User: The target is the secondary thiamine-phosphate synthase enzyme from Candidatus Desantisbacteria.

Target sequence: MYSTLSVSTHKKEELVEVTDLVEKIVVEANIENGICIVYAPHTTCGLIINENADPTVCKDIISGLNKFLPHDALREFMHAEGNSPAHIKASLVGQYQVLLIENAKIVLGTWQGIFLAEFDGPRERKVLVKVIKE

Starting nanobody, numbered sequentially along the chain: QVQLQESGGGLVQAGGSLRLSCAASGTIDSIDFNGWYRQAPGKERELVAGIDRNGVRLYADSVKSRFTISRDNAKNTVYLQMNSLKPEDTAVYYCAAFYRGGGTKEYWGQGTQVTVSS

A model of the two together, with the target as the first chain:
């Protein structure tokens, strides 16, 4: 059994924090210890854990990835849709995260948040959340 | 400090629709998460739908595709559009607001009765 989050993205590339709803799912599951899996069943977005205290970090992550692989770089890619940079970035960050549950809460560091990383928006995205009791 | 006022409940025939509203007032800081919960007689309170400050939404499986949560930040009001209502949706519906700034705080409304008859 898993829960589904609905995320509307509004830019070509952006990070959308989903921490609060993931935490709510874990609290409602009411398990003391275990594992929380978050999974984006998409090929052009991913999931990362990074800083949620200073919003410029999210902006710099997008800017940095675009210096490595600009989102409009089409030269020498064969994919007909022309969005190979999004597929590659999604593969680099990955589509899932595994989090520990302790004392009925997700274990996150002071600065950590969970983000859907959109690389080919705007789109309607899903994030699946599964809680596994220890 | 924060007060939540539900409205829009009532009696409706199966297959009908209702729109619940939850207006927040008082000393409101930014609310991180809004939720609609329901409690039927003899059952535990359950989360029906939630929405966070980023517009990320969550629905219980039993109401997915029939219910829609939305928020008007200018009015500090959260809505629950309930379509294709079934007798099983009969319950007291509570809105909740959660603020996670310097600590977790929960605010609950008094509830509004929704009754779905055949």
């Amino acid at each position: 059994m898993y829960s589904t989050l609905s995320v509307s993205t509004h830019k070509k590339e952006e990070l959308v924090e989903v921490t609060d709803l993931v935490e709510k799912i874990v609290v409602e599951a009411n398990i003391e210890n275990g594992i929380c899996i978050v999974y984006a069943p998409h090929t052009t977005c991913g999931l990362i854990i990074n800083e949620n205290a200073d919003p410029t970090v999210c902006k710099d992550i997008i800017s940095g990835l675009n210096k490595f692989l600009p989102h409009d770089a089409l030269r020498e890619f064969m994919h007909a849709e022309g969005n190979s940079p999004a597929h590659i970035k999604a593969s680099l960050v990955g589509q899932y995260q595994v989090l520990l549950i302790e004392n009925a809460k997700i274990v996150l560091g002071t600065w950590q948040g969970i983000f859907l990383a959109e690389f080919d928006g705007p789109r309607e995205r899903k994030v699946l959340v599964k809680v596994i009791k220890e | 400090q924060v007060q939540l006022q539900e409205s829009g409940g009532g009696l409706v025939q199966a297959g009908g629709s209702l729109r619940l509203s939850c207006a927040a007032s008082g000393t409101i800081d930014s609310i991180d998460f809004n939720g609609w919960y329901r409690q039927a007689p003899g059952k535990e309170r359950e989360l029906v739908a939630g929405i966070d400050r980023n517009g990320v939404r969550l629905y219980a499986d039993s109401v997915k595709s029939r219910f829609t949560i939305s928020r008007d930040n200018a009015k500090n009001t959260v809505y629950l559009q309930m379509n294709s209502l079934k007798p099983e949706d009969t319950a007291v519906y509570y809105c909740a607001a959660f603020y996670r700034g310097g600590g977790t705080k929960e605010y609950w409304g008094q509830g509004t009765q929704v009754t779905v008859s055949s």

Expert: Every structure and outcome here is a computed prediction, not a laboratory measurement.

User: What happens to binding if we go with F33V?

Expert: Predicted binding improves greatly. In the binder's CDR1, Phe33 rests against target Leu21 and Lys24, whereas Val33 meets Asp20 and Leu21. The smaller hydrophobic side chain may fit this helix better. This becomes the working design.

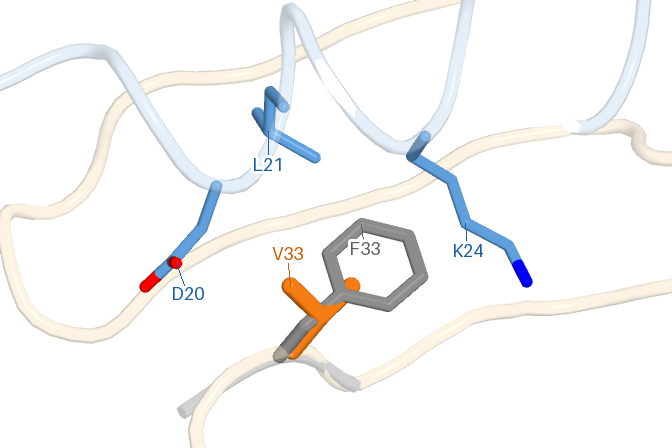
F33V beside target Asp20, Leu21 and Lys24, with the old side chain gray, the new one orange and target residues blue. The close-ups each come from a single predicted structure, whose polar contacts are dashed; a bond that most other predictions lack is treated as absent in the text.

User: Would R100N help or hurt the interaction?

Expert: It is predicted to hurt badly. Arg100 in CDR3 forms salt bridges with target Asp20 and Glu23. Short, neutral asparagine cannot pair with those charges, which may be why the variant has no reliable placement on the target.

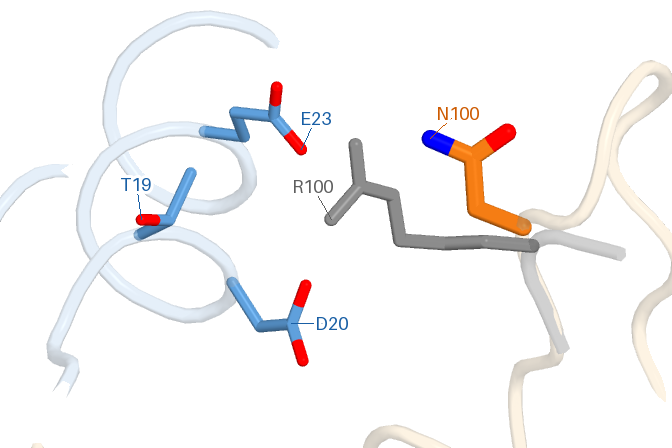
R100N laid onto the earlier pose, near target Thr19, Asp20 and Glu23.

User: Would you keep Y59R or drop it?

Expert: Drop it; predicted binding suffers severely. Tyr59 in CDR2 only grazes target Thr4, yet with arginine no clear binding arrangement emerges. That faint contact doesn't explain so large a loss.

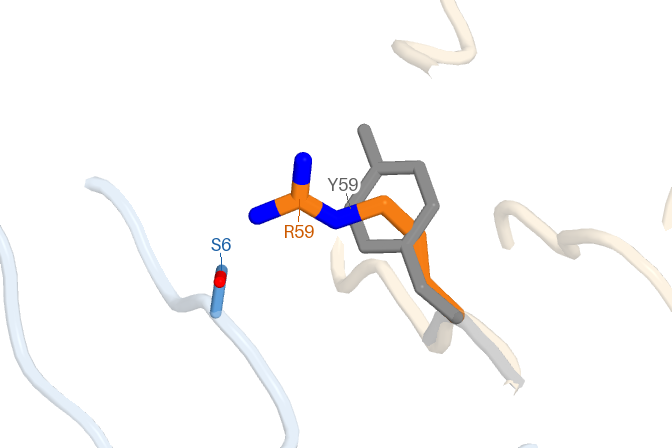
Y59R overlaid on the earlier pose, beside target Ser6.

User: Would L58N hurt the binder's grip?

Expert: Yes, it is expected to weaken it sharply. Leu58 in CDR2 nestles against target Leu5 and Ile25. Polar asparagine probably suits this hydrophobic patch poorly, and the binder's position becomes uncertain.

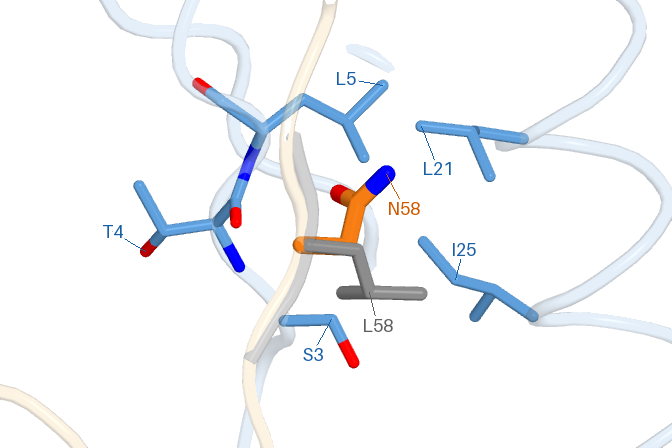
L58N on the earlier pose, with target Ser3, Thr4, Leu5, Leu21 and Ile25.

User: How does L58I fare compared with the working design?

Expert: Far worse in the prediction. Isoleucine is hydrophobic too, but gives no dependable complex. It branches closer to the backbone, so fitting against target Leu5 and Ile25 may require leucine's shape as well as its chemistry.

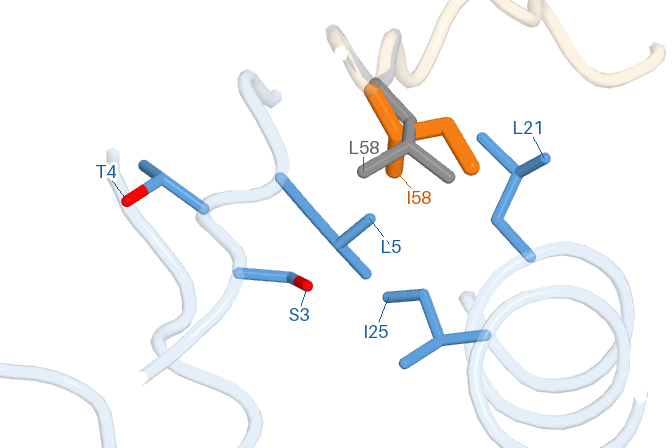
L58I on the earlier pose, with target Ser3, Thr4, Leu5, Leu21 and Ile25.

User: Does R57L with L58H make a stronger binder or a weaker one?

Expert: A much weaker one, as modelled. Arg57 in CDR2 pairs backbone to backbone with target Ser6, hydrogen-bonds to Ser8 and forms a salt bridge with Glu124. Leucine removes that charge, while histidine puts a polar ring at the binder's hydrophobic position 58. No convincing arrangement remains, and either substitution could be responsible.

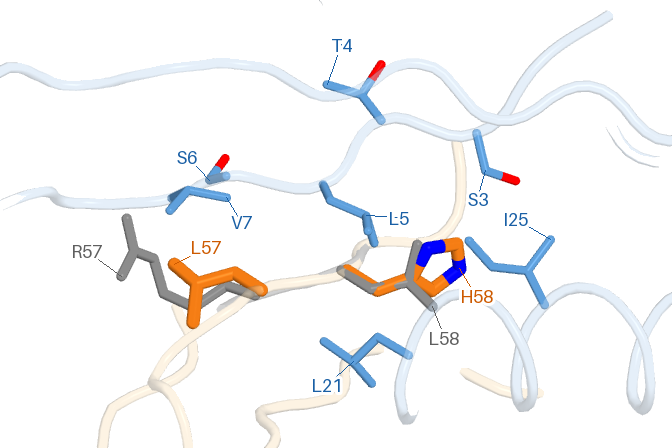
R57L and L58H on the earlier pose, with target Ser3 through Val7, Leu21 and Ile25.

User: What happens to binding with I51A and R100N together?

Expert: Predicted binding falls steeply. Ile51 in CDR2 only brushes target Leu21, while binder Arg100 supplies the salt bridges to Asp20 and Glu23. The variant cannot be placed reliably, but R100N alone has that effect, so this says little about Ala51.

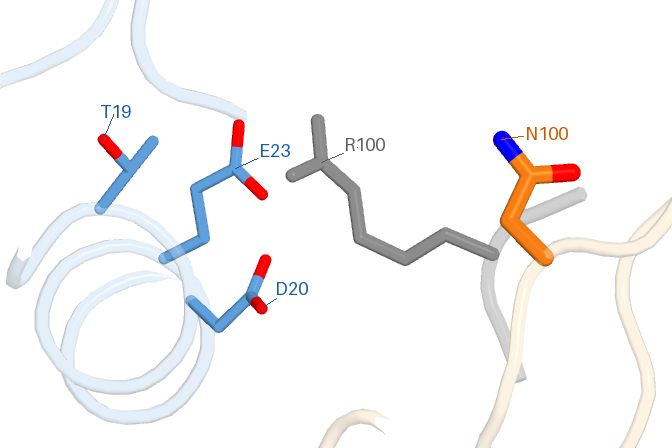
R100N on the earlier pose, near target Thr19, Asp20 and Glu23.

User: Would D52M help or hurt?

Expert: Hurt, and heavily, by the prediction. Asp52 in CDR2 lies against target Leu21. Methionine might seem a natural partner for leucine, but no settled complex emerges; perhaps the longer side chain lacks room.

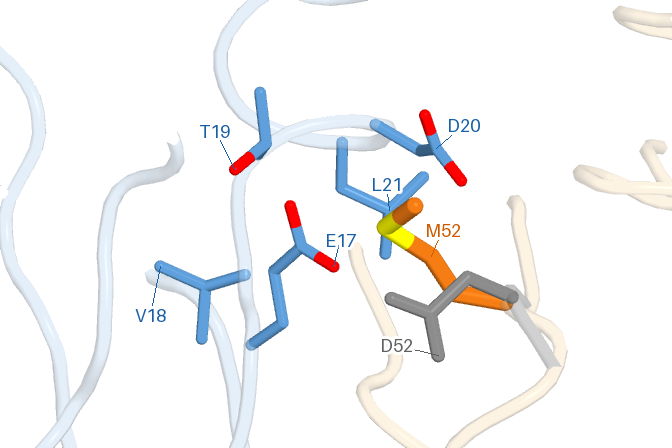
D52M on the earlier pose, alongside target Glu17 through Leu21.

User: Would you keep D52E or drop it?

Expert: Drop it; computed binding is far poorer. Glutamate preserves the charge and adds just one methylene, yet the placement is again uncertain. Both replacements are longer than aspartate, suggesting tight space beside target Leu21.

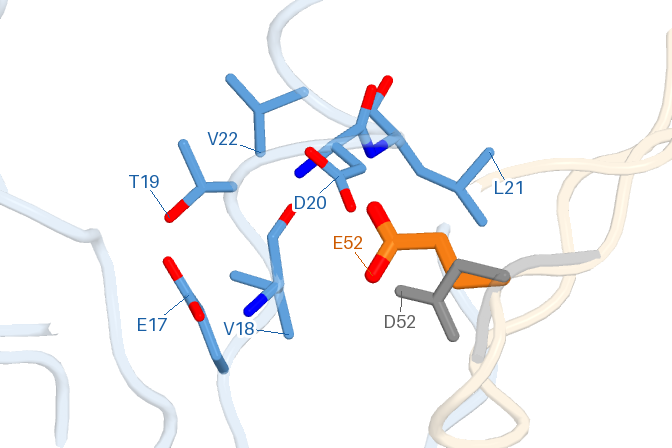
D52E on the earlier pose, alongside target Glu17 through Val22.

User: Would N54H with V56M hurt the grip?

Expert: Yes, the modelled grip weakens drastically. In CDR2, Asn54 hydrogen-bonds to the backbone of target Glu17, and Val56 sits among target Leu5, Val7, Val18 and Leu21. The variant finds no clear position. Both replacements are bulkier and could crowd the site, but their effects can't be separated.

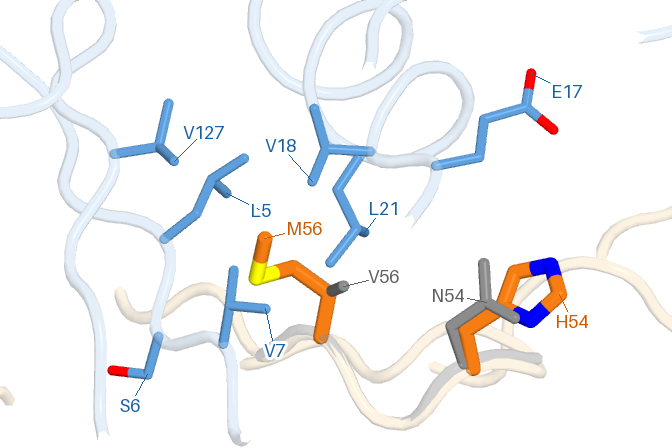
V56M and N54H on the earlier pose, with target Leu5, Ser6, Val7, Glu17, Val18, Leu21 and Val127.

User: How does D32E with L58F fare against the working design?

Expert: It is predicted to fare much worse. Asp32 in CDR1 lies near the like-charged target Asp20, and glutamate retains that charge. Phenylalanine may be too large for binder Leu58's place against target Leu5 and Ile25. No trustworthy complex results, and neither substitution can be singled out.

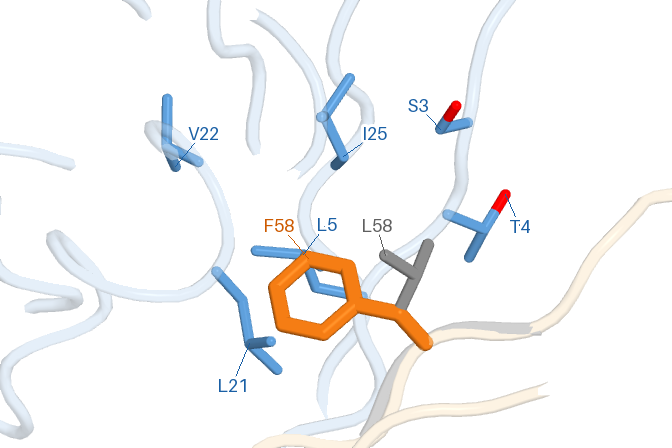
L58F on the earlier pose, with target Ser3, Thr4, Leu5, Leu21, Val22 and Ile25.

User: Is the F98W design a stronger binder or a weaker one?

Expert: A stronger one, as predicted. Phe98 in CDR3 leans on target Lys24, and Trp98 reaches Glu23 as well, its broader ring probably covering more of the helix. Elsewhere, binder Asp32, Leu58 and Arg100 gain close contact with target Asp20, Leu21 and Glu23, respectively. F98W joins F33V in the working design.

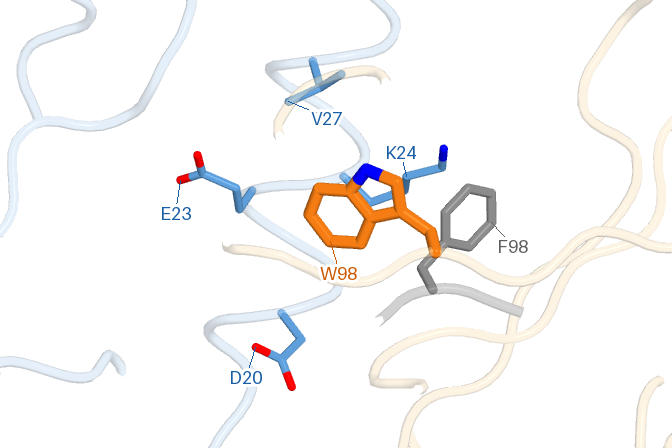
F98W beside target Asp20, Glu23, Lys24 and Val27.

User: What happens if we go with N34T and E106Y?

Expert: Predicted binding improves. Glu106 in CDR3 forms a salt bridge with target Lys24 but sits near the negative Glu28. Tyr106 lies against both and hydrogen-bonds to each, plausibly relieving repulsion. Position 34 in CDR1 has no consistent target contact before or after.

Binder Val33 also gains contact with target Lys24, and binder Arg53 a salt bridge to Asp20, while framework Tyr37 lets go of target Glu28 and binder Arg100 stops resting against Asp20. This design alone can't divide the credit, and both substitutions enter the working design.

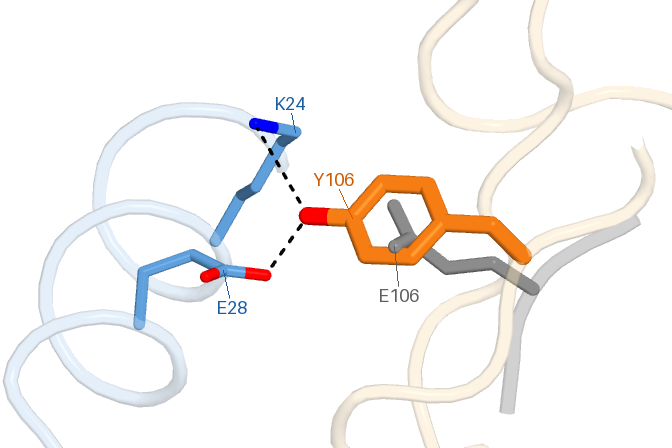
E106Y beside target Lys24 and Glu28.

User: Would R100L help or hurt the interaction?

Expert: It is expected to hurt greatly. Binder Arg100 now lies along target Glu23 and forms a salt bridge with it. Leucine, like asparagine earlier, leaves the complex ill-defined, suggesting that this position needs arginine's positive charge, its reach, or both.

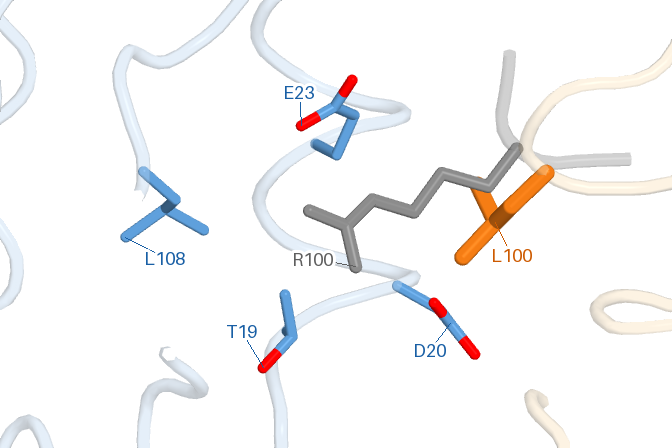
R100L on the earlier pose, with target Thr19, Asp20, Glu23 and Leu108.

User: Would you keep R53K with R57F, or drop it?

Expert: Drop it; modelled binding suffers. In CDR2, Lys53 preserves the salt bridge to target Asp20. Phe57 keeps the contact and backbone hydrogen bond with target Ser6, but loses arginine's links to Ser8 and Glu124. That loss is a likely cause, though neither substitution is tried alone. Elsewhere, binder Asp52 approaches the like-charged target Asp20, and target Glu28 regains its hydrogen bond with binder Tyr37 but loses its snug fit against Tyr106.

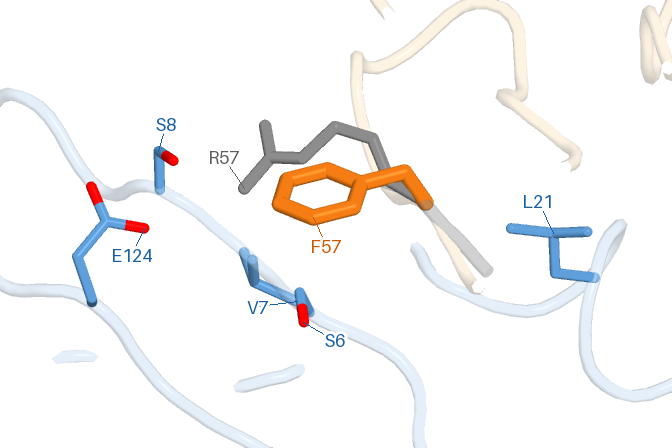
R57F with target Ser6, Val7, Ser8, Leu21 and Glu124.

User: Would Y106E hurt the binder's grip?

Expert: Yes, predicted binding weakens. Binder Glu106 trades tyrosine's hydrogen bonds and ring contacts for a salt bridge with target Lys24, and again faces Glu28's negative charge. Binder Tyr37 and Arg100 recover contacts with target Glu28 and Asp20, but the salt bridges from Arg53 to target Asp20 and from Arg100 to target Glu23 disappear. Since binder Thr34 stays, this reversal shows that Tyr106 itself contributes.

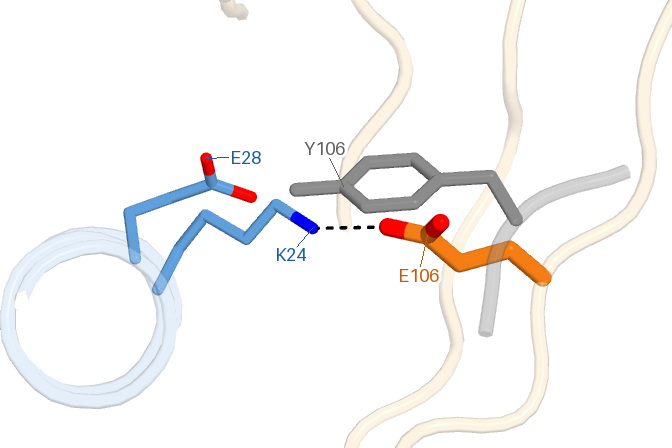
Y106E beside target Lys24 and Glu28.

User: Which design is best overall?

Expert: The one carrying F33V, N34T, F98W and E106Y. It is predicted to bind far better than the start, with a confidently modelled interface.

Final sequence: QVQLQESGGGLVQAGGSLRLSCAASGTIDSIDVTGWYRQAPGKERELVAGIDRNGVRLYADSVKSRFTISRDNAKNTVYLQMNSLKPEDTAVYYCAAWYRGGGTKYYWGQGTQVTVSS

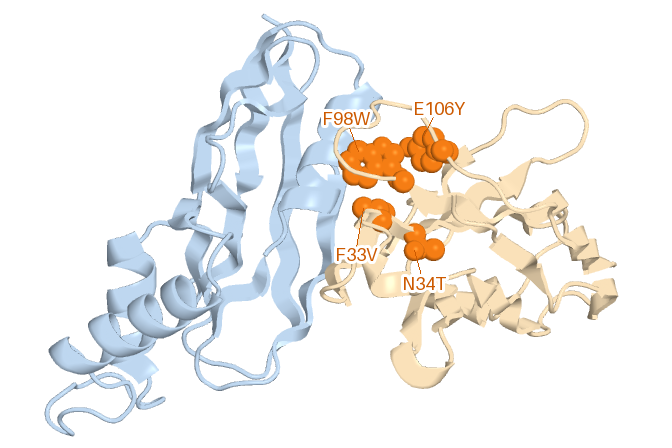
The whole final complex, with the target pale blue, the binder pale orange and side chains that differ from the start as orange spheres.

User: What does this target want from a binder?

Expert: Along the target's strands and neighboring hydrophobic patch, the predictions favor a closely fitted CDR2: Val56 and Leu58 against the surface around target Leu5 and Leu21, a short Asp52, Asn54 bonding to target Glu17's backbone, and Arg57 reaching target Ser8 and Glu124. Support for binder positions 54, 56 and 57 is less direct, as they change only in paired substitutions.

Along the charged helix, they favor a compact Val33, positive side chains at binder positions 53 and 100 for target Asp20 and Glu23, a broad Trp98 over target Glu23 and Lys24, and a neutral, hydrogen-bonding Tyr106 for target Lys24 and Glu28.

They disfavor removing the binder's charge at 100, placing glutamate at 106 or arginine at 59, lengthening the side chain at 52, and reshaping Leu58, even to isoleucine.